Client: The target is TsaE, a tRNA threonylcarbamoyladenosine biosynthesis protein from Betaproteobacteria.

Target sequence: MSNPVTHTWILQNEEATLSWGRRFSDFLYPGLVVTLEGELGAGKTTLTRGVLQGLGYLGRVKSPTYPILETYSLSRLYFYHFDFYRIYDKNELEDSGFRENFGGSVVCFVEWPEKAQGWLPSVDIGIKIKILADKREFTVVALSEAGGLCLEKWQKLGWL

Starting minibinder: MAAALSREERRAERRAEEQLRPLLAIARAFRIKRIAVETEDGEERSYVVRDVGGRLVFEEATPEEAERPVPYVQIHIPPPVAEFLYRLLRRYAQ

Computed backbone of the complex, before any changes:
């Protein structure tokens, strides 16, 4: 296999991040695992809010700084938003087959995935957010065949 | 004669059951100490999670317990699904 497919956007402001997330949601389907990497305040929660809006969630989306997981029961799927920022001891995590425990109707967004390495299943799409002064650089990487198919749909529809 | 569940009620019950199974798995894997259920109308109910001899126990949290800074899961669900989830969780009370 060649190197994974990678695409980069420069997003001008918070509204651009929300809009990007809403469009990204059109290509999500159950079973995908998406990781979000970036400094505190980089826009990971704003992106997640945009995605949830695109999936039809109209409620408040908070930063999940102390809960490890926020789950959303949506009409077409379940959305799980993990935040591992406050994990202190990874040795307490048991190996339990991620997909087996969550079923096939779940899309997972995982913040701070490096803190739960070894526990997470195969990741399909990785998103890195870098702060560039008042802008954000989003780098998106396909990390599985499913992730690659998702990005191919973007290219076909002209979004990439 | 007990009334049969409507199609909408059956769907809400199924969604609650689908929520419970992964919740149990997550609670074990991450050693979750509390769950908080929030409905779209802003109502919230919290439970303390304990491991008693390998069995998970869910008991409604006191106001003090609901504020403790412990690992927890926040669940956002529609009110009809929440009603069934609360019934299921009663099966795990001590």
């Amino acid at each position: 296999m060649s190197n994974p497919v990678t695409h980069t956007w420069i997003l001008q402001n918070e509204e651009a991040t929300l809009s990007w997330g809403r469009r990204f949601s059109d290509f999500l389907y159950p079973g995908l695992v998406v990781t979000l990497e970036g400094e505190l305040g980089a826009g990971k929660t704003t992106l997640t809010r945009g995605v949830l809006q695109g999936l039809g969630y109209l409620g408040r989306v908070k930063s999940p700084t102390y809960p490890i997981l926020e789950t959303y029961s949506l009409s077409r799927l379940y959305f799980y938003h993990f935040d591992f920022y406050r994990i202190y001891d990874k040795n307490e995590l048991e190996d339990s087959g991620f997909r087996e425990n969550f079923g096939g109707s779940v899309v997972c967004f995982v913040e701070w995935p490096e803190k739960a390495q070894g526990w997470l299943p195969s990741v399909d799409i990785g998103i890195k957010i870098k702060i560039l002064a008042d802008k954000r650089e989003f780098t998106v990487v396909a990390l599985s065949e499913a992730g690659g198919l998702c990005l191919e749909k973007w290219q076909k529809l002209g979004w990439l | 004669m007990a009334a049969a569940l409507s199609r909408e009620e059956r769907r809400a019950e199924r969604r609650a059951e689908e929520q419970l199974r992964p919740l149990l798995a997550i609670a074990r894997a991450f050693r979750i100490k509390r769950i908080a259920v929030e409905t779209e109308d802003g109502e919230e109910r919290s439970y303390v999670v304990r491991d008693v001899g390998g069995r998970l126990v869910f008991e409604e949290a006191t106001p003090e317990e609901a504020e403790r800074p412990v690992p927890y899961v926040q669940i956002h669900i529609p009110p009809p699904v929440a009603e069934f989830l609360y019934r299921l969780l009663r099966r795990y009370a001590q």

Consultant: All structures and outcomes here are computed, and none is measured.

Client: What happens with R21Y+Y72W+I75S in the binder?

Consultant: The modelled interface deteriorates sharply, with no reliable placement on the target. In the starting design, Y72 lies in an interface strand, resting against target Y66 and P67 and making a backbone hydrogen bond to target I68. R21 and I75 only graze the target. Tryptophan may fit poorly, or serine may weaken the strand, but the effects cannot be separated.

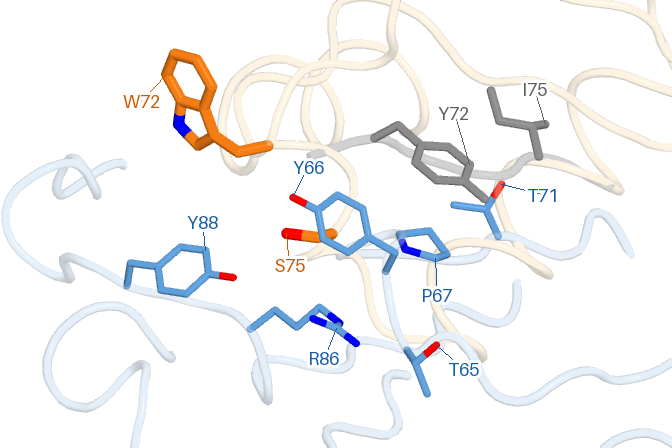
Y72W+I75S on the earlier design's pose near target Y66, P67 and T71, with old side chains gray, new ones orange and target residues blue. The close-ups each come from a single predicted structure, whose polar contacts are dashed; the text goes by what most predictions agree on, which may be fewer bonds.

Client: How about F30K+R31K+E38S?

Consultant: That gives a predicted loss. F30, in the binder's first helix, sits among target I68, F84, I87, L93 and W119, and lysine finds no stable contact there. K31 reaches target S96, but binder I26 and A29 lose their packing, and position 38 hardly participates. A charged side chain probably suits this hydrophobic pocket poorly.

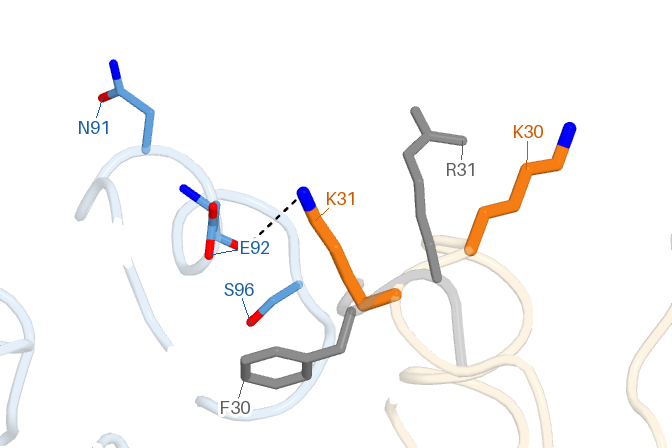
F30K+R31K near target N91, E92 and S96, with the old binder laid onto the new pose.

Client: And R11K+A29G+I77K?

Consultant: Predicted affinity is much lower. Binder A29 rests on target W119, whereas glycine only brushes L93 and S96. Further along the helix, R15 and Q19 lose hydrogen bonds to target S73 and T71. K11 has no lasting contact, like the arginine before it, and K77 keeps the packing on target S73. Glycine's flexibility may loosen the helix.

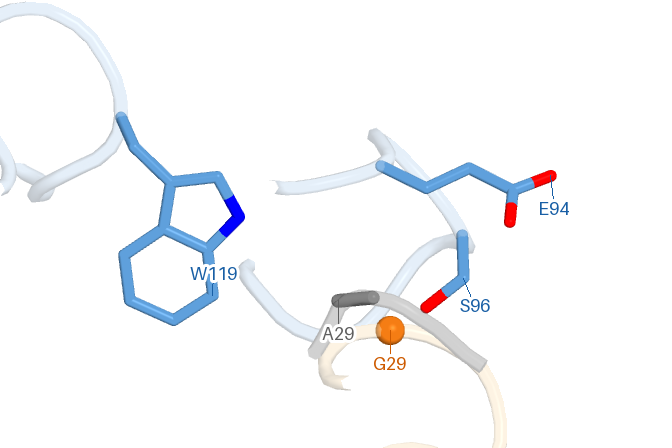
A29G beside target E94, S96 and W119.

Client: What does I26V+A29P+Y72E do?

Consultant: It ranks far lower, and its binding mode is uncertain. All these positions touch the target in the starting design: I26 at L69 and F102, A29 at W119, and Y72 at Y66 and P67. Proline could disrupt the helix, while glutamate replaces an aromatic packing surface with a charge.

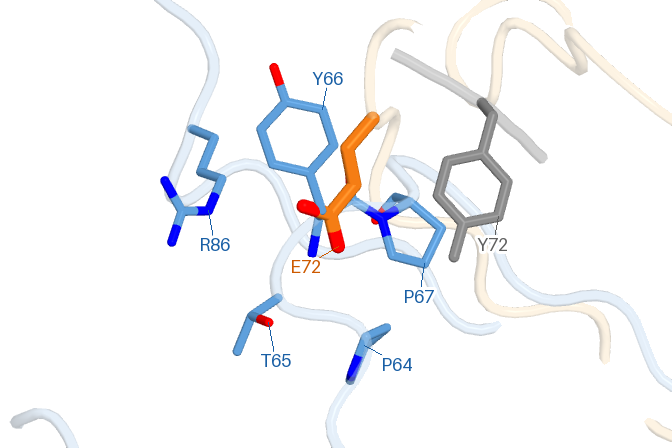
Y72E on the earlier design's pose, near target Y66, P67 and R86.

Client: What about R21M+H76V+I77H?

Consultant: This mutant is expected to reduce affinity greatly. H76, in the binder's strand, hydrogen bonds to target E70 and pairs its backbone with T71 and S73. Valine keeps the T71 pairing and the packing on target Y72, but loses the E70 and S73 bonds. Binder R15 and Q19 also lose hydrogen bonds. H77 still touches target S73 and M21 has no lasting contact, so I suspect position 76 most.

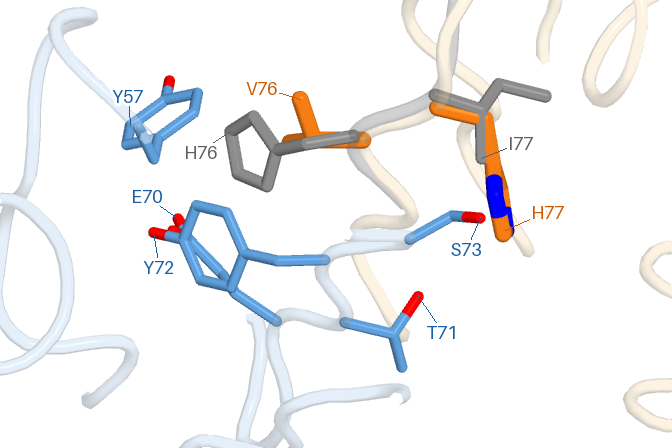
H76V+I77H beside target Y57, E70, T71, Y72 and S73.

Client: How does P69S+V70M+Q74N fare?

Consultant: It ranks about level. In the binder's loop, S69 gives up proline's contact with target Y66, while M70 picks that residue up. N74 preserves the backbone pairing with target L69 and T71, adding a hydrogen bond to E70 and packing on P67. These changes may offset each other, and the starting design remains the running best.

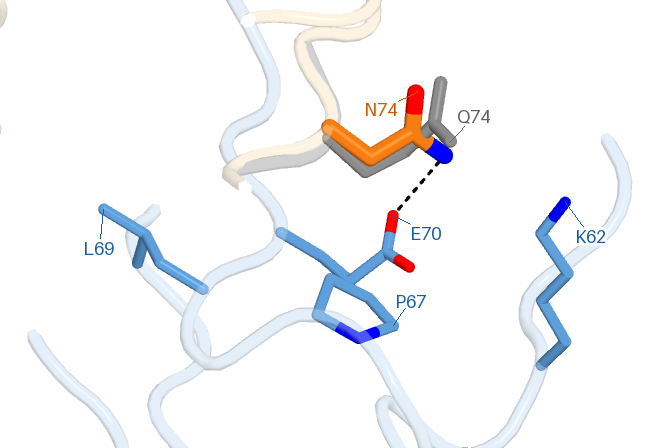
Q74N among target K62, P67, L69 and E70.

Client: And A29S+P71Q+I75T?

Consultant: There is a large predicted loss, with no dependable docking arrangement. The original A29 and P71 lie against target W119 and I68, and both become polar. So does I75, which hardly reaches the target and may instead support the binder's own fold.

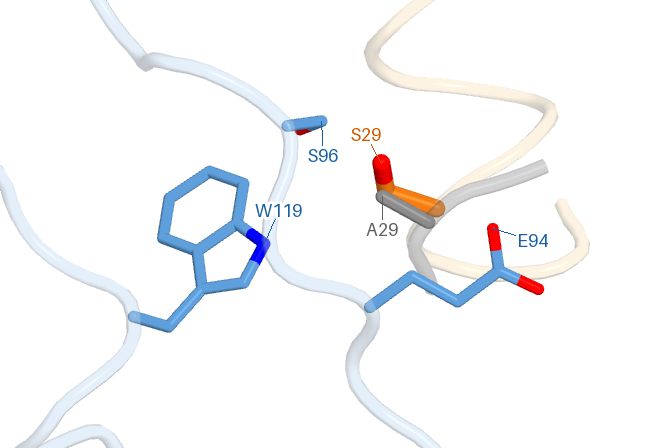
A29S on the earlier design's pose, near target E94, S96 and W119.

Client: What comes of R15Q+P22E+V73P?

Consultant: Predicted affinity is far lower, and the complex is poorly defined. In the starting helix, R15 hydrogen bonds to target S73 and L74, and P22 nestles against Y80, N101 and F102. Glutamate brings a charge to that largely aromatic patch. Proline at binder 73, normally a valine against target L69, removes a backbone NH and could distort the strand.

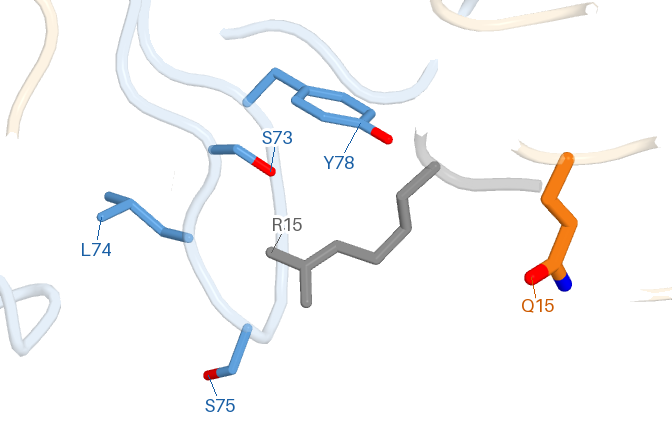
R15Q on the earlier design's pose, beside target S73, L74, S75 and Y78.

Client: What about Y72M+I75H+H76V?

Consultant: The modelled interface deteriorates severely, leaving no credible pose. The binder's strand gives up both the ring that rests on target Y66 and P67 and the histidine that bonds to E70. H76V still allows a pose in its earlier mutant, so Y72M or I75H probably adds to the damage.

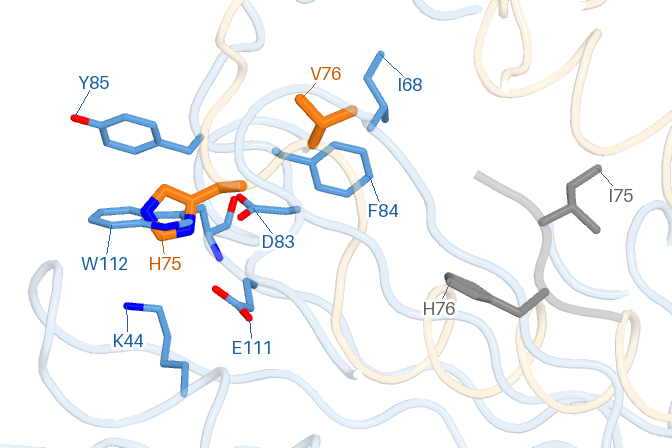
I75H+H76V on the earlier design's pose, with target I68, D83, F84 and Y85.

Client: How about R15L+P69N+V73Y?

Consultant: It ranks much lower, with no trustworthy placement. Leucine cannot reproduce arginine's side-chain hydrogen bonds to target S73 and L74, and asparagine replaces the proline touching target Y66. Tyrosine adds bulk where valine meets target L69, but which change matters is unresolved.

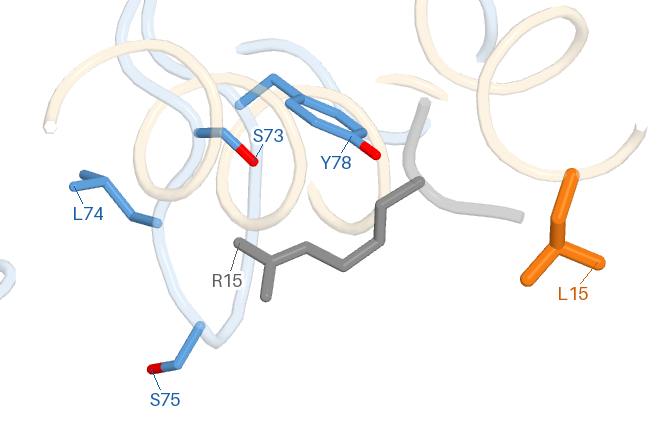
R15L on the earlier design's pose, near target S73, L74 and Y78.

Client: And R21L+Y72R+I75Q?

Consultant: Again the predicted loss is large and the docking uncertain. Binder R21 only skims target E100 and N101, which points toward the strand. Arginine may replace tyrosine poorly against target Y66 and P67, and glutamine is another polar replacement for I75.

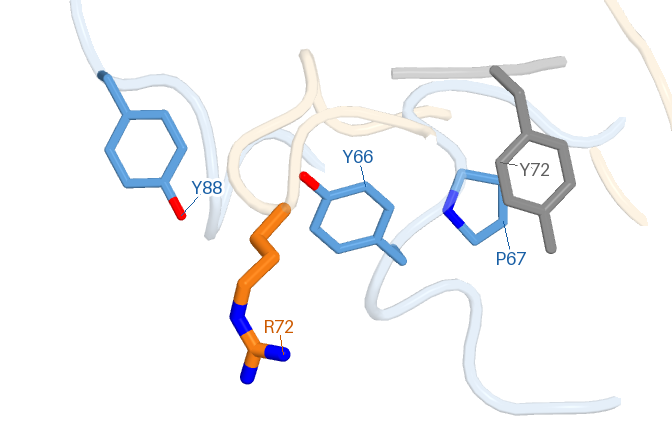
Y72R on the earlier design's pose, beside target Y66, P67 and Y88.

Client: What happens with R15H+I26P+Y72K?

Consultant: It is expected to reduce affinity sharply, and no convincing pose emerges. Histidine has less reach than arginine toward target S73 and L74, and proline may bend the helix where I26 meets target L69 and F102. Every mutant so far that replaces binder Y72 lacks a reliable pose, though each carries other substitutions too.

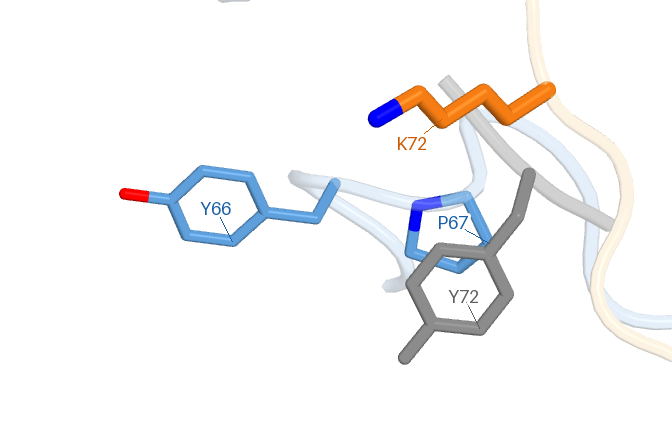
Y72K next to target Y66 and P67.

Client: What does P22K+F30T+P69T do?

Consultant: Predicted affinity is lower. Of phenylalanine's pocket contacts, T30 retains only target I68, and T69 lets go of Y66. K22 shifts to target Y78 and S105. Binder R31 gains a salt bridge with target E94, while Q19 and A29 lose contacts. The new polar interactions apparently cannot make up for the poorly filled pocket.

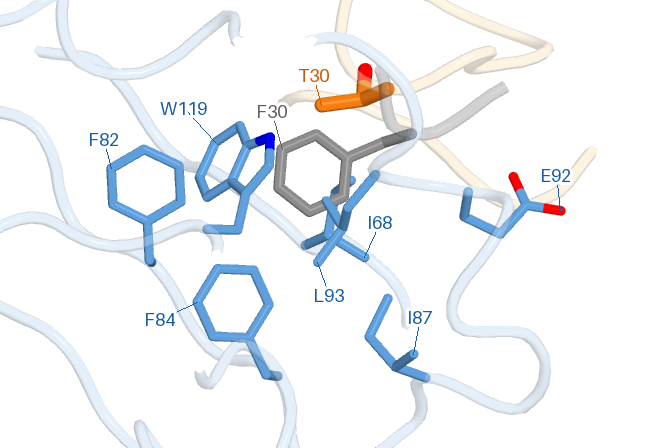
F30T among target I68, F82, F84, I87, L93 and W119.

Client: And F30Y+Q74H+I75E?

Consultant: This ranks far lower, without a well-defined complex. Tyrosine could bury a hydroxyl in the target's hydrophobic pocket, histidine changes the side chain next to target E70, and glutamate puts a charge at the normally nonpolar binder position 75. Any of these could contribute.

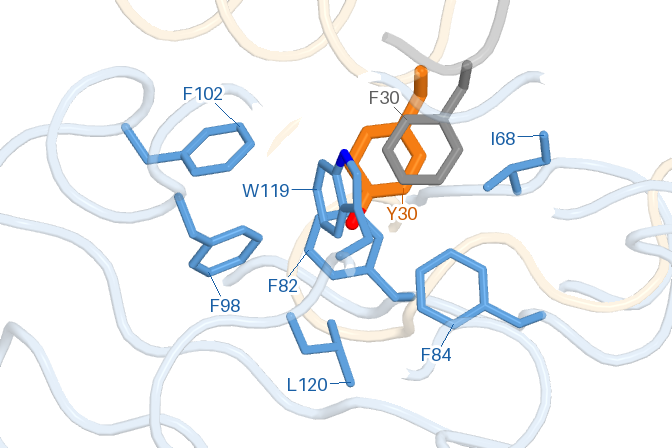
F30Y on the earlier design's pose, among target I68, F82, F84, F98 and W119.

Client: How does P22V+Q74R+V81E fare?

Consultant: The modelled interface improves. R74 keeps the backbone pairing with target L69 and T71 and forms a salt bridge with E70, despite the like charge of target K62 nearby. E81, in the binder's third helix, hydrogen bonds to target S73, where valine had no lasting contact. V22 stays against target Y80 and N101, and may make a more regular helix than proline. Binder R15 and Q19 lose some hydrogen bonding, and contacts with target F102 disappear. No substitution can take sole credit, and all carry forward in the new running best.

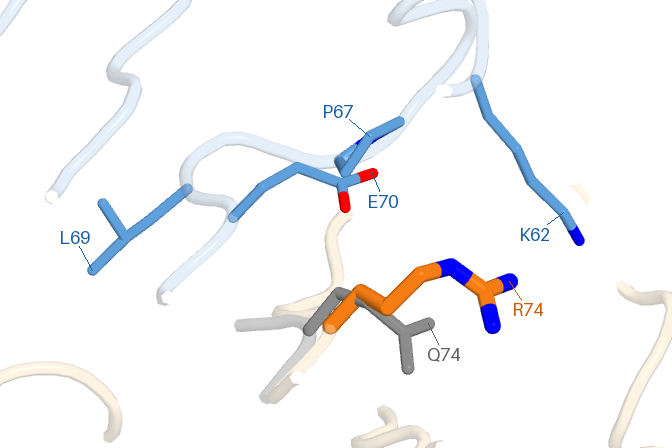
Q74R beside target K62, P67, L69 and E70.

Client: What about E18H+I26A+I75V on that design?

Consultant: That brings a further predicted gain. H18 keeps the packing on target Y78 and adds a hydrogen bond to Y80. A26 leaves target L69 but stays on F98, which binder V22 now touches too. Binder Q19 bonds to target T71 and S73, while R15 loses its S73 bond. The smaller alanine may let the helix settle differently. V75 still only grazes target T71, but unlike the earlier replacements there it remains hydrophobic. This mutant becomes the running best.

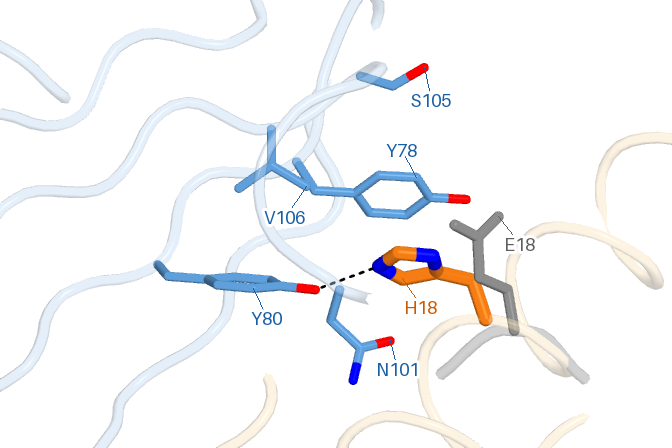
E18H near target Y78, Y80, N101 and S105.

Client: And R15Q+A25N+R28K?

Consultant: Predicted affinity is essentially unchanged. Q15 holds arginine's hydrogen bond to the target L74 backbone and its packing on Y78, so arginine is dispensable in this setting. N25 adds hydrogen bonds to target E100 and N101, and K28 rests on S96. The contacts do not explain why these additions bring no benefit. The running best stays.

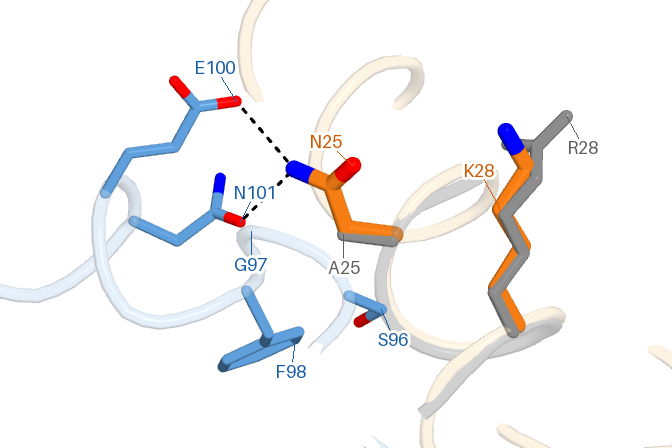
A25N+R28K beside target S96, G97, F98, E100 and N101.

Client: What comes of P69I+V73W+H76Y?

Consultant: It ranks lower than the running best. I69 loses the contact with target Y66, while W73 keeps L69 and adds T71. Y76 preserves the backbone pairing, but trades histidine's hydrogen bonds to target Y57, E70 and Y72 for bonds to the L58 and G59 backbone. Binder R74 picks up target Y57 and Y72. Histidine may simply fit this polar site better, though its effect is not isolated. These substitutions are dropped.

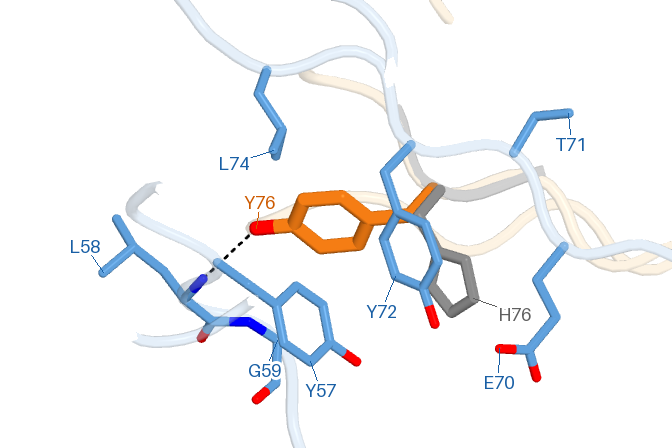
H76Y among target Y57, L58, G59, E70 and Y72.

Client: Which design is best overall?

Consultant: The one carrying E18H+P22V+I26A+Q74R+I75V+V81E. It ranks far higher than the start, with a confidently predicted interface.

Its sequence is: MAAALSREERRAERRAEHQLRVLLAAARAFRIKRIAVETEDGEERSYVVRDVGGRLVFEEATPEEAERPVPYVRVHIPPPEAEFLYRLLRRYAQ

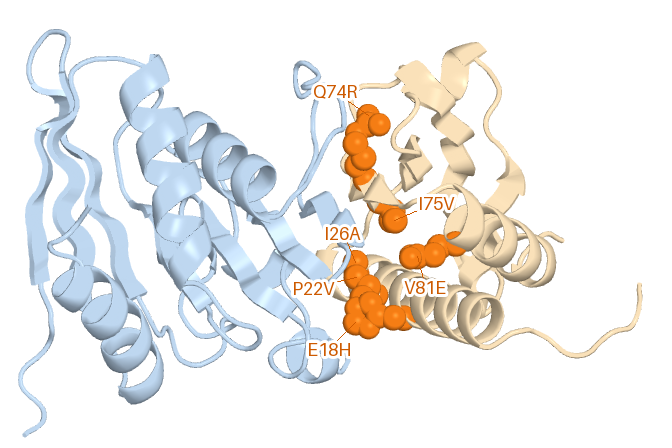
The whole final complex, with the target pale blue, the binder pale orange and side chains that differ from the start as orange spheres.

Client: What does this target want from a binder?

Consultant: The predictions favor a strand that pairs its backbone with the target from Y66 to S73, alongside a helix that covers the neighboring aromatic surface. In the binder's strand, they favor tyrosine at 72 against target Y66 and P67, compact hydrophobic residues at 73 and 75, and histidine at 76 for hydrogen bonds to target Y57, E70 and Y72. Position 74, beside target E70, accommodates arginine, glutamine or asparagine.

In the helix, they favor phenylalanine at 30, filling the pocket of target I68, F82, F84, L93 and W119, with alanine next to it at 29. Small nonpolar residues at 22 and 26 suit target F98. Hydrogen-bonding side chains at binder 15, 18, 19 and 81 suit the edge formed by target T71, S73, L74 and Y80.

The predictions argue against polar residues at binder 30 or 75, replacing Y72 or H76, and new prolines in the interface helix or strand. Because the substitutions come in groups, each of these preferences is an inference.